# Side-chain swaps in a nanobody designed against a Paenibacillus AbfB domain

The target was an AbfB domain-containing protein from Paenibacillus, of which the sequence here may represent a single domain. Its binding site combined several strands with neighbouring loops and offered both polar and hydrophobic groups.

Target sequence: MDANVSPVLDSQFRVVPGLASSTGISLESVNYPGYFLKRNSSNKIVLEAYADTAAYKGDATFLSSPGWADSSKISLQSYSQTGYYIRHYDYVLQLDTINASSSSTVRSDATFGRTNF

Starting nanobody: QVQLVESGGGLVQAGGSLRLSCAASRSISTFLIMGWYRQAPGKQRELVADIFGNGVTVYADSVKGRFTIARDNAKNTAYLQMNSLKPEDTAVYYCNALYFGSPLEELWGQGTQVTVSS

This is the structural model for those sequences.
């Protein structure tokens, strides 16, 4: 992914019904309509143009889950990779496995406020 | 535009049960969180129960084992089953949801009174 197109650095995202499941969410770029945050093959979260495939839709869908560092907040579980969650790492977003044995830093990095995605 | 309407509150004797309903004016399959908060006079509003998009539930310690939250997407309704009610459960109960909007919105119902008499 080109760092200049990093979704974390560019703009706000619009939360929409999940492309693969209406009980989840997808994150559409405000600046690039029709582009969604999705996982890539290296488990980084990248911004890519919509593709009408089950693979794209699954990789672009996330399920809300209680926050790993604060259950009153939100973590985002991958629809396509059960047990994987979006977290901050080194200025980017990626998917990692997270469970009760994960460090407090990892759990905090995967915990988002209710309105700050 | 999206409305949450609570029902099922009332007066009940200690040890009794009530089931609260929260009907949404739009499909709840797009809600990230649905839940219940309560506020007793002179106290801060507190979380009672949440249900998340992945189906995981979170309960306040004071209600665990007695209350159960569920959602029925076909009826656009969330339910709070309250068993073994105690006088300290007396409060106004508010339905709460985090709804897909532009921007993302936190929604609150008008509240329903639950009174548990000894």
């Amino acid at each position: 992914m080109d760092a200049n197109v990093s979704p974390v650095l560019d703009s706000q995202f619009r939360v929409v019904p999940g492309l693969a499941s209406s009980t989840g969410i997808s994150l559409e770029s405000v600046n690039y309509p029709g582009y969604f945050l999705k996982r890539n093959s290296s488990n980084k979260i990248v911004l890519e143009a919509y593709a009408d495939t089950a693979a794209y839709k699954g990789d672009a869908t996330f399920l809300s889950s209680p926050g790993w560092a604060d259950s009153s907040k939100i973590s985002l579980q991958s629809y396509s990779q059960t047990g994987y969650y979006i977290r901050h790492y080194d200025y980017v977003l990626q998917l990692d496995t997270i469970n009760a044995s994960s460090s407090s830093t990892v759990r905090s990095d995967a915990t988002f406020g209710r309105t700050n995605f | 535009q999206v409305q949450l309407v609570e029902s099922g509150g009332g007066l009940v004797q200690a040890g009794g049960s009530l089931r609260l309903s929260c009907a949404a004016s739009r499909s709840i399959s797009t809600f990230l969180i649905m839940g219940w908060y309560r506020q007793a006079p002179g106290k801060q509003r507190e979380l009672v129960a949440d249900i998340f998009g992945n189906g995981v539930t979170v309960y306040a310690d004071s209600v665990k084992g007695r209350f159960t939250i569920a959602r029925d997407n076909a009826k656009n309704t969330a339910y709070l089953q309250m068993n073994s009610l105690k006088p300290e459960d007396t409060a106004v109960y508010y339905c709460n949801a985090l709804y897909f909007g532009s921007p993302l919105e936190e929604l609150w119902g008008q509240g329903t009174q639950v009174t548990v008499s000894s």

Numbering is sequential along each chain, with no antibody scheme applied. All structures and outcomes were computed; binding was never measured.

Initially, the nanobody's CDR2 loop lay along target Ser64, Ser65 and Pro66. Leu32 in CDR1 and Phe100 in CDR3 met target Ile25, while Asp50 and Glu106 formed salt bridges with target Arg114. Each step altered the nanobody and was compared with the parent sequence, the best design up to that point.

## 1. Positions 52, 100 and 102

Leucine in place of Phe52, tyrosine in place of Phe100 and aspartate in place of Ser102 gave a predicted loss. Phe52 had covered target Ser64 to Pro66, Phe100 had met target Val15 and Ile25, and Ser102 had grazed target Arg14. The variant could not be placed reliably, leaving the cause unresolved.

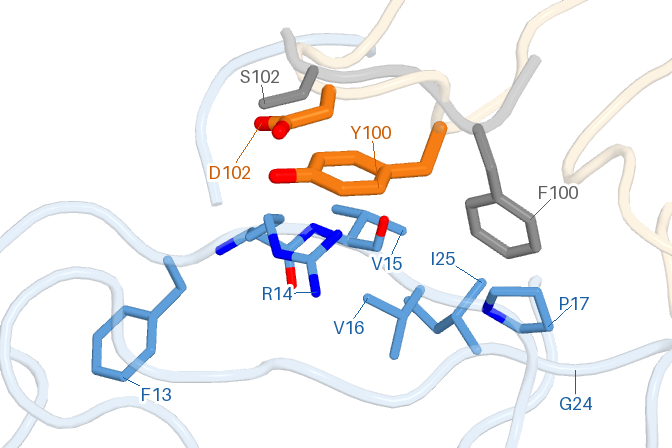
Tyrosine at 100 and aspartate at 102, overlaid on the parent's pose near target Arg14, Val15 and Ile25, with old side chains gray, new ones orange and target residues blue. Throughout, dashed lines are the polar contacts of just the one model drawn; the text counts only contacts that most of the models share.

## 2. Positions 53 and 96

With alanine in place of Gly53 and glycine in place of Asn96, the predicted effect was negative. Gly53 had hydrogen-bonded to target Ser64 through its backbone, whereas Asn96 had only brushed target Arg114. No dependable binding geometry emerged to distinguish the two swaps.

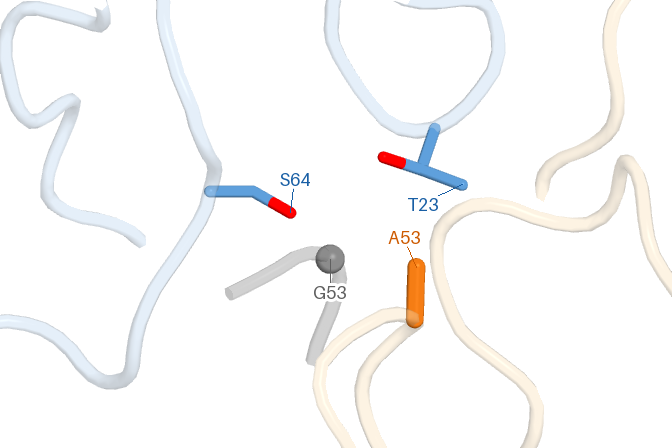
Alanine in place of Gly53, beside target Thr23 and Ser64.

## 3. Positions 29, 33 and 106

A variant with tyrosine in place of Ser29, tryptophan in place of Ile33 and aspartate in place of Glu106 underperformed in silico. The original residues had contacted target Ser22, Ile74 and Arg114, respectively. Crowding by the large rings or a shortened reach to the arginine might have been responsible, but the pose was too uncertain to tell.

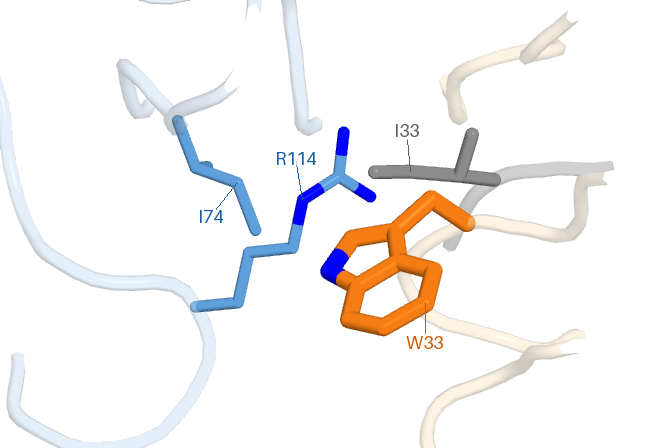
Tryptophan in place of Ile33, near target Ile74 and Arg114.

## 4. Position 56

Leucine in place of Val56 produced a predicted gain and entered the parent sequence. Both side chains rested against target Pro66, whose nonpolar ring suits an aliphatic partner. The unchanged contact did not explain the improvement.

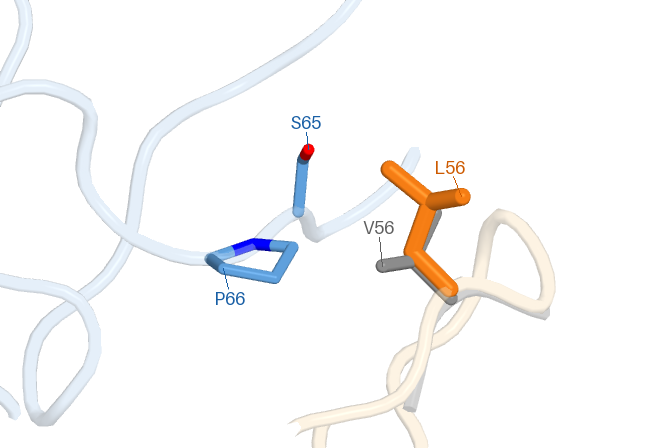
Leucine in place of Val56, beside target Ser65 and Pro66.

## 5. Positions 52 and 103

Tyrosine in place of Phe52, together with glycine in place of Pro103, brought a large predicted loss. Phe52 had lain across target Ser64 to Pro66; Pro103 had no consistent partner. Glycine may have loosened CDR3, although the variant had no reliable pose and neither swap was isolated.

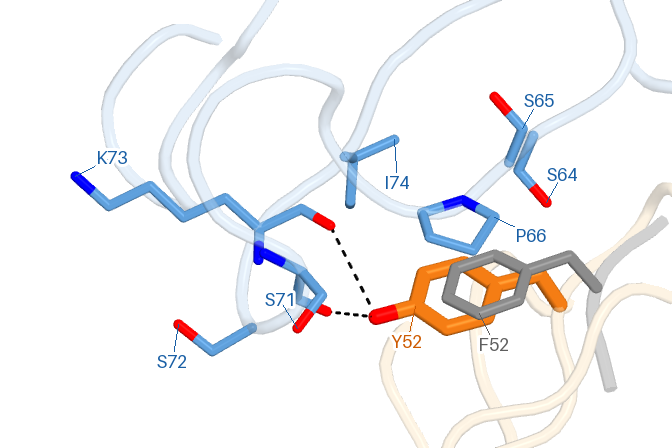
Tyrosine in place of Phe52, near target Ser64, Pro66 and Ser71.

## 6. Positions 32, 52 and 56

The predicted effect was negative for phenylalanine in place of Leu32, tyrosine in place of Phe52 and valine in place of Leu56. Phe32 kept the leucine's contacts and also reached target Gly24 and Ile74. Tyr52 added hydrogen bonds to target Arg114 and the Ser71 backbone, while Val56 remained against target Pro66.

Elsewhere, nanobody Ile33 gained contact with target Ser64, but Asn54 lost its bond to target Gln77 and Val58 left target Ser71. The new contacts may thus have come at the expense of the fit along CDR2.

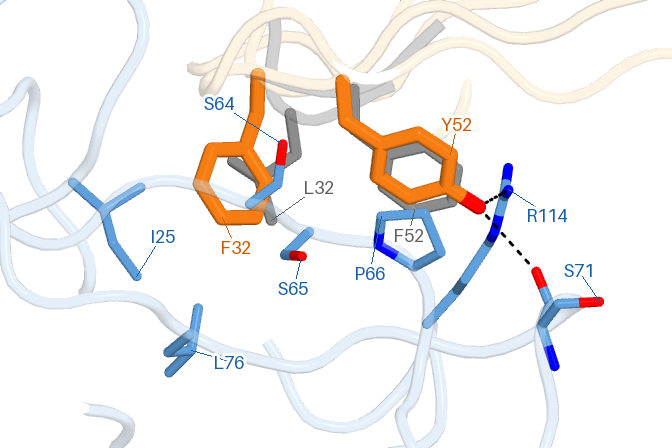
Phenylalanine at 32 and tyrosine at 52, among target Ile25, Ser64, Ser71 and Arg114.

## 7. Position 32

On its own, phenylalanine in place of Leu32 caused a large predicted loss. Leucine had sat against target Ile25 and Ser64, bonding to the latter through its backbone, and the variant's placement was uncertain. A rigid ring probably suited this space less well, which may also have contributed in step 6.

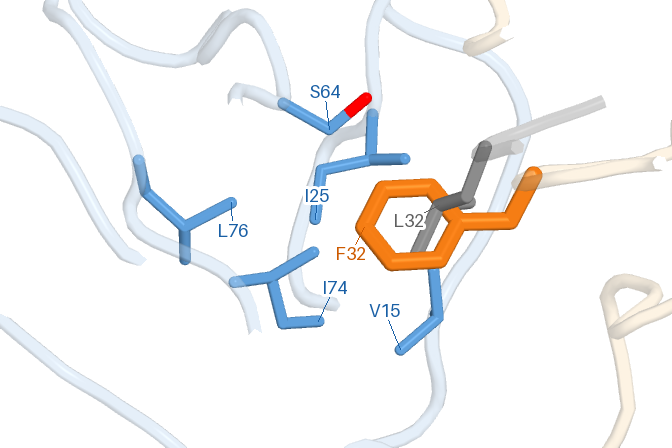
Phenylalanine in place of Leu32, near target Ile25, Ser64 and Ile74.

## 8. Positions 52, 53 and 100

Tyrosine in place of Phe52, serine in place of Gly53 and isoleucine in place of Phe100 together outperformed the parent sequence in silico, and all were carried forward. Tyr52 preserved the ring's contacts and added a hydrogen bond to the target Ser71 backbone. Ser53 continued to bond with target Ser64, now using its hydroxyl too, and also bonded to the target Thr23 backbone. Ile100 met target Pro17, Thr23 and Ile25, where phenylalanine had met Val15 and Pro17.

Nanobody Leu32 also reached target Gly24 and Ser102 bonded to the target Val15 backbone, although Val58 left target Ser71. The added hydroxyls plausibly satisfied exposed backbone groups, but this step alone could not apportion the credit.

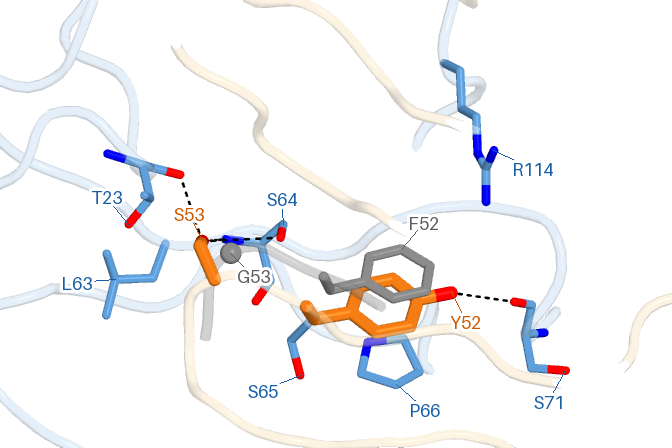
Tyrosine at 52 and serine at 53, beside target Thr23, Ser64, Pro66 and Ser71.

## 9. Position 53

Restoring glycine in place of Ser53 had a strongly negative predicted effect. The backbone still bonded to target Ser64, but the hydroxyl's bonds and the contact with target Thr23 disappeared, as did the bond from nanobody Ser102 to target Val15. This isolated the serine's contribution, suggesting that it tied two segments of the target to CDR2.

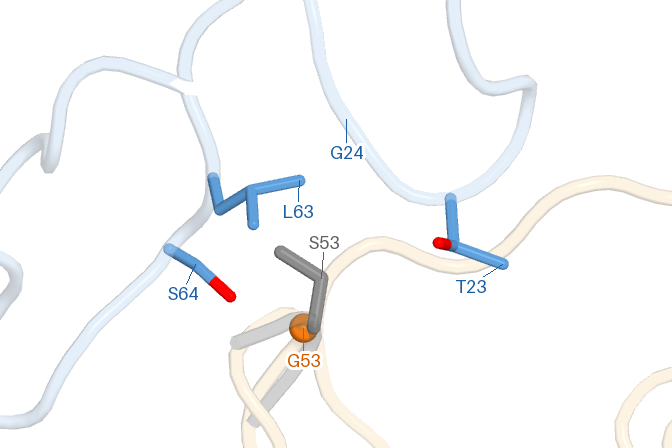
Glycine in place of Ser53, beside target Thr23 and Ser64.

## 10. Positions 52, 58 and 101

A large predicted loss followed from lysine in place of Tyr52, isoleucine in place of Val58 and alanine in place of Gly101. Tyr52 and Val58 had both met target Pro66, while Gly101 had skimmed target Val15. No trustworthy pose resulted. Lysine lacks a flat face for the proline and might have been repelled by target Arg114, though it was not tested alone.

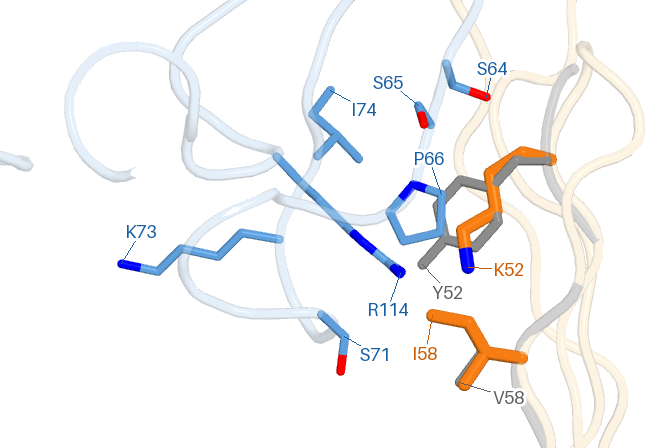
Lysine at 52 and isoleucine at 58, overlaid on the parent's pose near target Pro66, Ser71 and Arg114.

## 11. Position 30

With asparagine in place of Thr30, the design underperformed markedly in silico. Threonine had rested on target Ser22, whereas asparagine only grazed target Pro17. Nanobody Leu32 and Ile100 lost contact with target Gly24 and Thr23, respectively, and Asn54 lost its bond to target Ser65. The compact threonine may have helped seat the nanobody against this target loop.

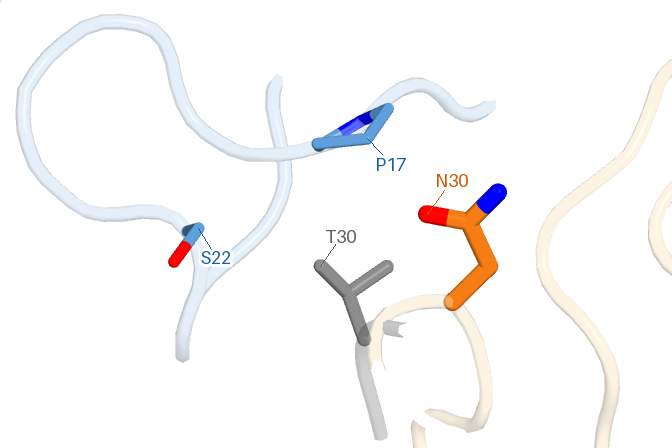
Asparagine in place of Thr30, near target Pro17 and Ser22.

## 12. Position 53

Leucine in place of Ser53 resulted in a large predicted loss. It still touched target Thr23 but made none of the serine's hydrogen bonds. Nanobody Asn54 gained a bond to the target Ser64 backbone and Leu56 reached target Ser65, yet Leu32 lost target Gly24, Ile25 and its bond to Ser64. A bulky nonpolar group apparently disturbed a site suited to a small polar one.

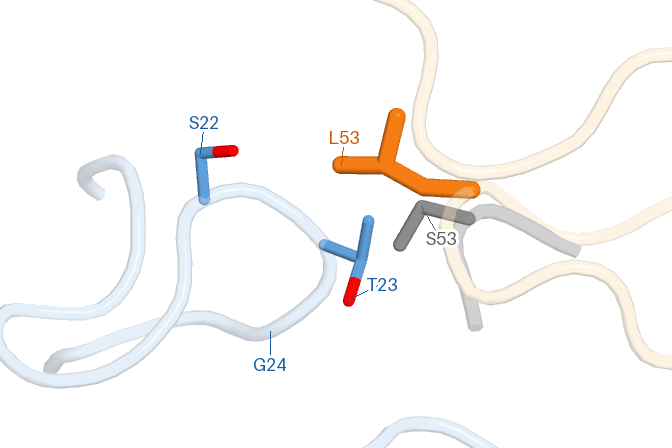
Leucine in place of Ser53 near target Ser22, Thr23 and Gly24, with the parent overlaid on the new pose.

## 13. Positions 53 and 54

For glycine in place of Ser53 and aspartate in place of Asn54, the predicted effect was strongly negative. Gly53 retained only a glancing contact with target Thr23. Asn54 had met target Leu63 and bonded to Ser64 and Ser65, but aspartate found no steady partner. Nanobody Leu32 and Tyr52 also lost their bonds to target Ser64 and Ser71. Exchanging an amide donor for a charge may have compounded the damage, although removing the serine had already been costly alone.

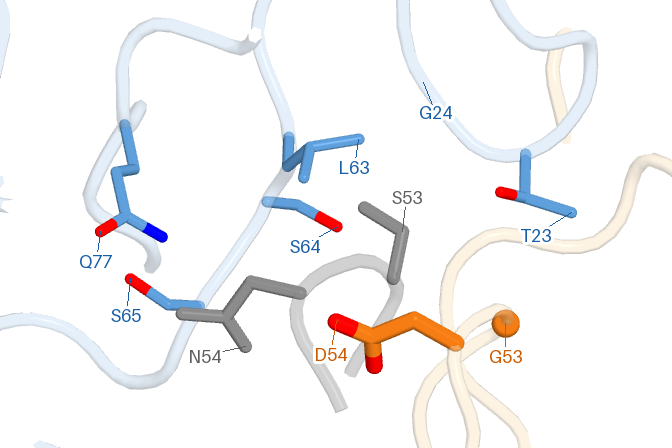
Glycine at 53 and aspartate at 54, near target Thr23, Ser64, Ser65 and Gln77.

## 14. Positions 53, 54 and 101

Combining alanine in place of Ser53, aspartate in place of Asn54 and lysine in place of Gly101 gave a large predicted loss. The complex could not be modelled with confidence. Since Gly101 had made only marginal contact with target Val15, disruption of the CDR2 bonds around target Ser64 was a plausible but unproven cause.

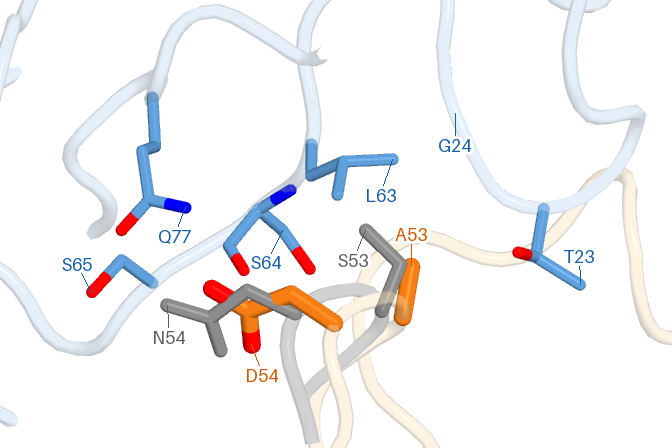
Alanine at 53 and aspartate at 54, overlaid on the parent's pose near target Thr23, Ser64 and Ser65.

## 15. Position 104

Tyrosine in place of Leu104 substantially underperformed in silico. It kept the contacts with target Val15 and Phe117, but a bond to the target Arg114 backbone replaced the main-chain bond with Phe117. Further away, nanobody Leu32 and Ser53 lost backbone bonds to target Ser64, and Tyr52 lost its bond to target Ser71. Accommodating the longer side chain may have shifted the whole nanobody.

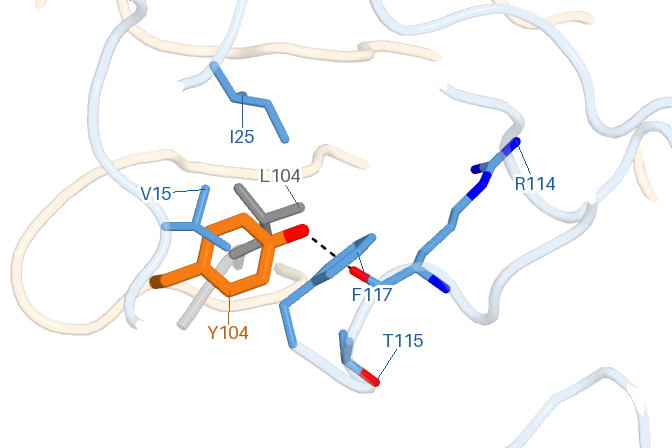
Tyrosine in place of Leu104, among target Val15, Arg114 and Phe117.

## 16. Positions 52 and 98

Methionine in place of Tyr52 with aspartate in place of Leu98 had a strongly negative predicted effect. Tyr52 had covered target Ser64 to Pro66 and bonded to Ser71, while Leu98 had lain against target Arg114. Although aspartate could in principle pair with arginine, no credible pose appeared. Losing the ring, the leucine's nonpolar surface or both may have mattered.

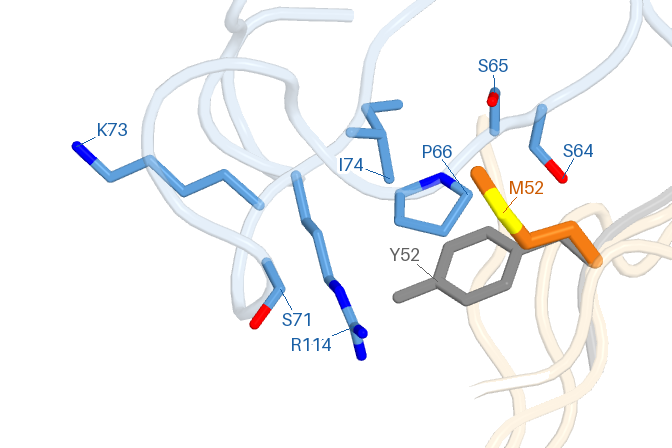
Methionine in place of Tyr52, overlaid on the parent's pose near target Pro66, Ser71 and Arg114.

## 17. Positions 56 and 96

Valine in place of Leu56 and isoleucine in place of Asn96 yielded a predicted gain, and both joined the parent sequence. Residue 56 stayed against target Pro66, and residue 96 still only brushed target Arg114, so the contacts offered no explanation. Because leucine had been favored in step 4, the benefit may have come from Ile96 or from the changed surroundings of position 56.

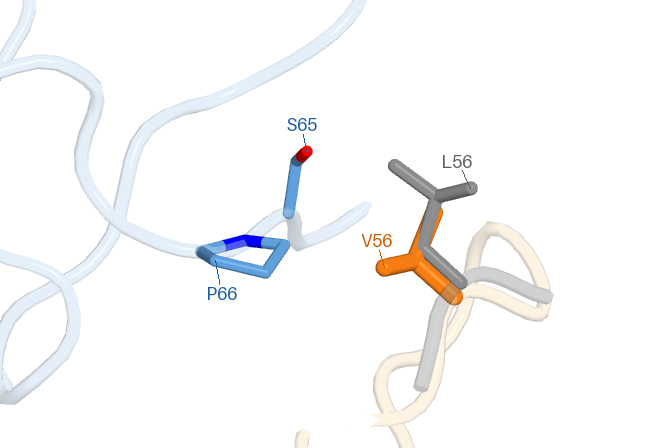
Valine in place of Leu56, beside target Ser65 and Pro66.

## 18. Position 100

Valine in place of Ile100 led to a large predicted loss. Isoleucine had spanned target Pro17, Thr23 and Ile25, whereas the shorter valine met Val15, Val16 and Pro17. Nanobody Leu32 lost its hold on target Ser64, and Tyr52 bonded to the backbone of target Lys73 instead of Ser71. The extra carbon of isoleucine seemed to help keep the interface in register.

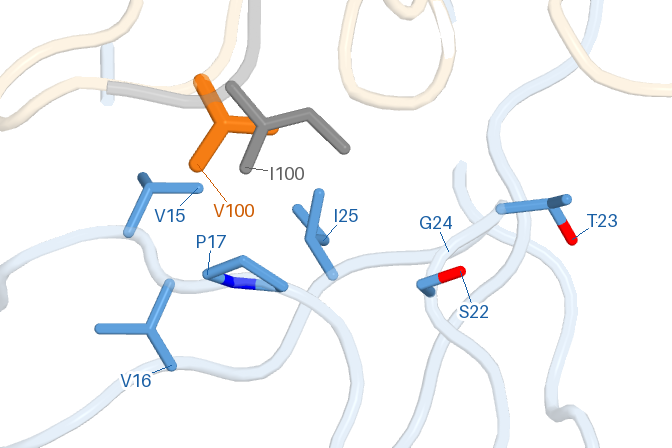
Valine in place of Ile100, near target Val15, Pro17, Thr23 and Ile25.

## The final design

The best design came from step 17. It differed from the start by Tyr52, Ser53, Ile96 and Ile100, outperformed it by a wide margin in silico, and had a confidently predicted interface.

Final nanobody: QVQLVESGGGLVQAGGSLRLSCAASRSISTFLIMGWYRQAPGKQRELVADIYSNGVTVYADSVKGRFTIARDNAKNTAYLQMNSLKPEDTAVYYCIALYIGSPLEELWGQGTQVTVSS

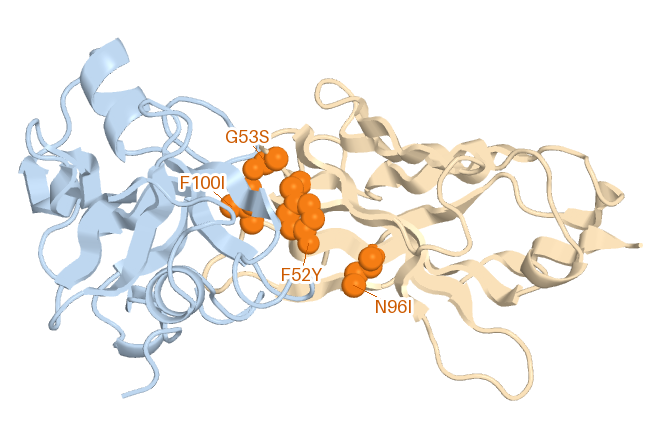
The final complex, with the target pale blue, the nanobody pale orange and side chains differing from the start as orange spheres.

## What the predictions favored

The predictions favored an interface centred on CDR2 and target Ser64 to Pro66. The clearest preference was for serine at nanobody position 53, small enough to fit and able to bond to both target Thr23 and Ser64. Beside it, the best design had tyrosine at 52, reaching target Ser71 and Arg114, and a neutral amide at 54, bonding to target Ser65 and Gln77; neither was varied alone. Either valine or leucine at 56 could meet target Pro66.

Around this centre, medium-sized aliphatic residues were preferred: Leu32 and Ile100 against target Ile25, and Leu104 against target Val15 and Phe117. Nanobody Thr30 engaged target Ser22, while Asp50 and Leu98 gave target Arg114 a countercharge and a nonpolar neighbour.

The single swaps argued against aromatic rings at 32 and 104, glycine or leucine at 53, asparagine at 30 and shortening Ile100. Aspartate at 54 and nonaromatic residues at 52 appeared only in combinations with predicted losses. Overall, the predictions favored side chains that preserved the hydrogen bonds around target Ser64 over those that found new contacts at their expense.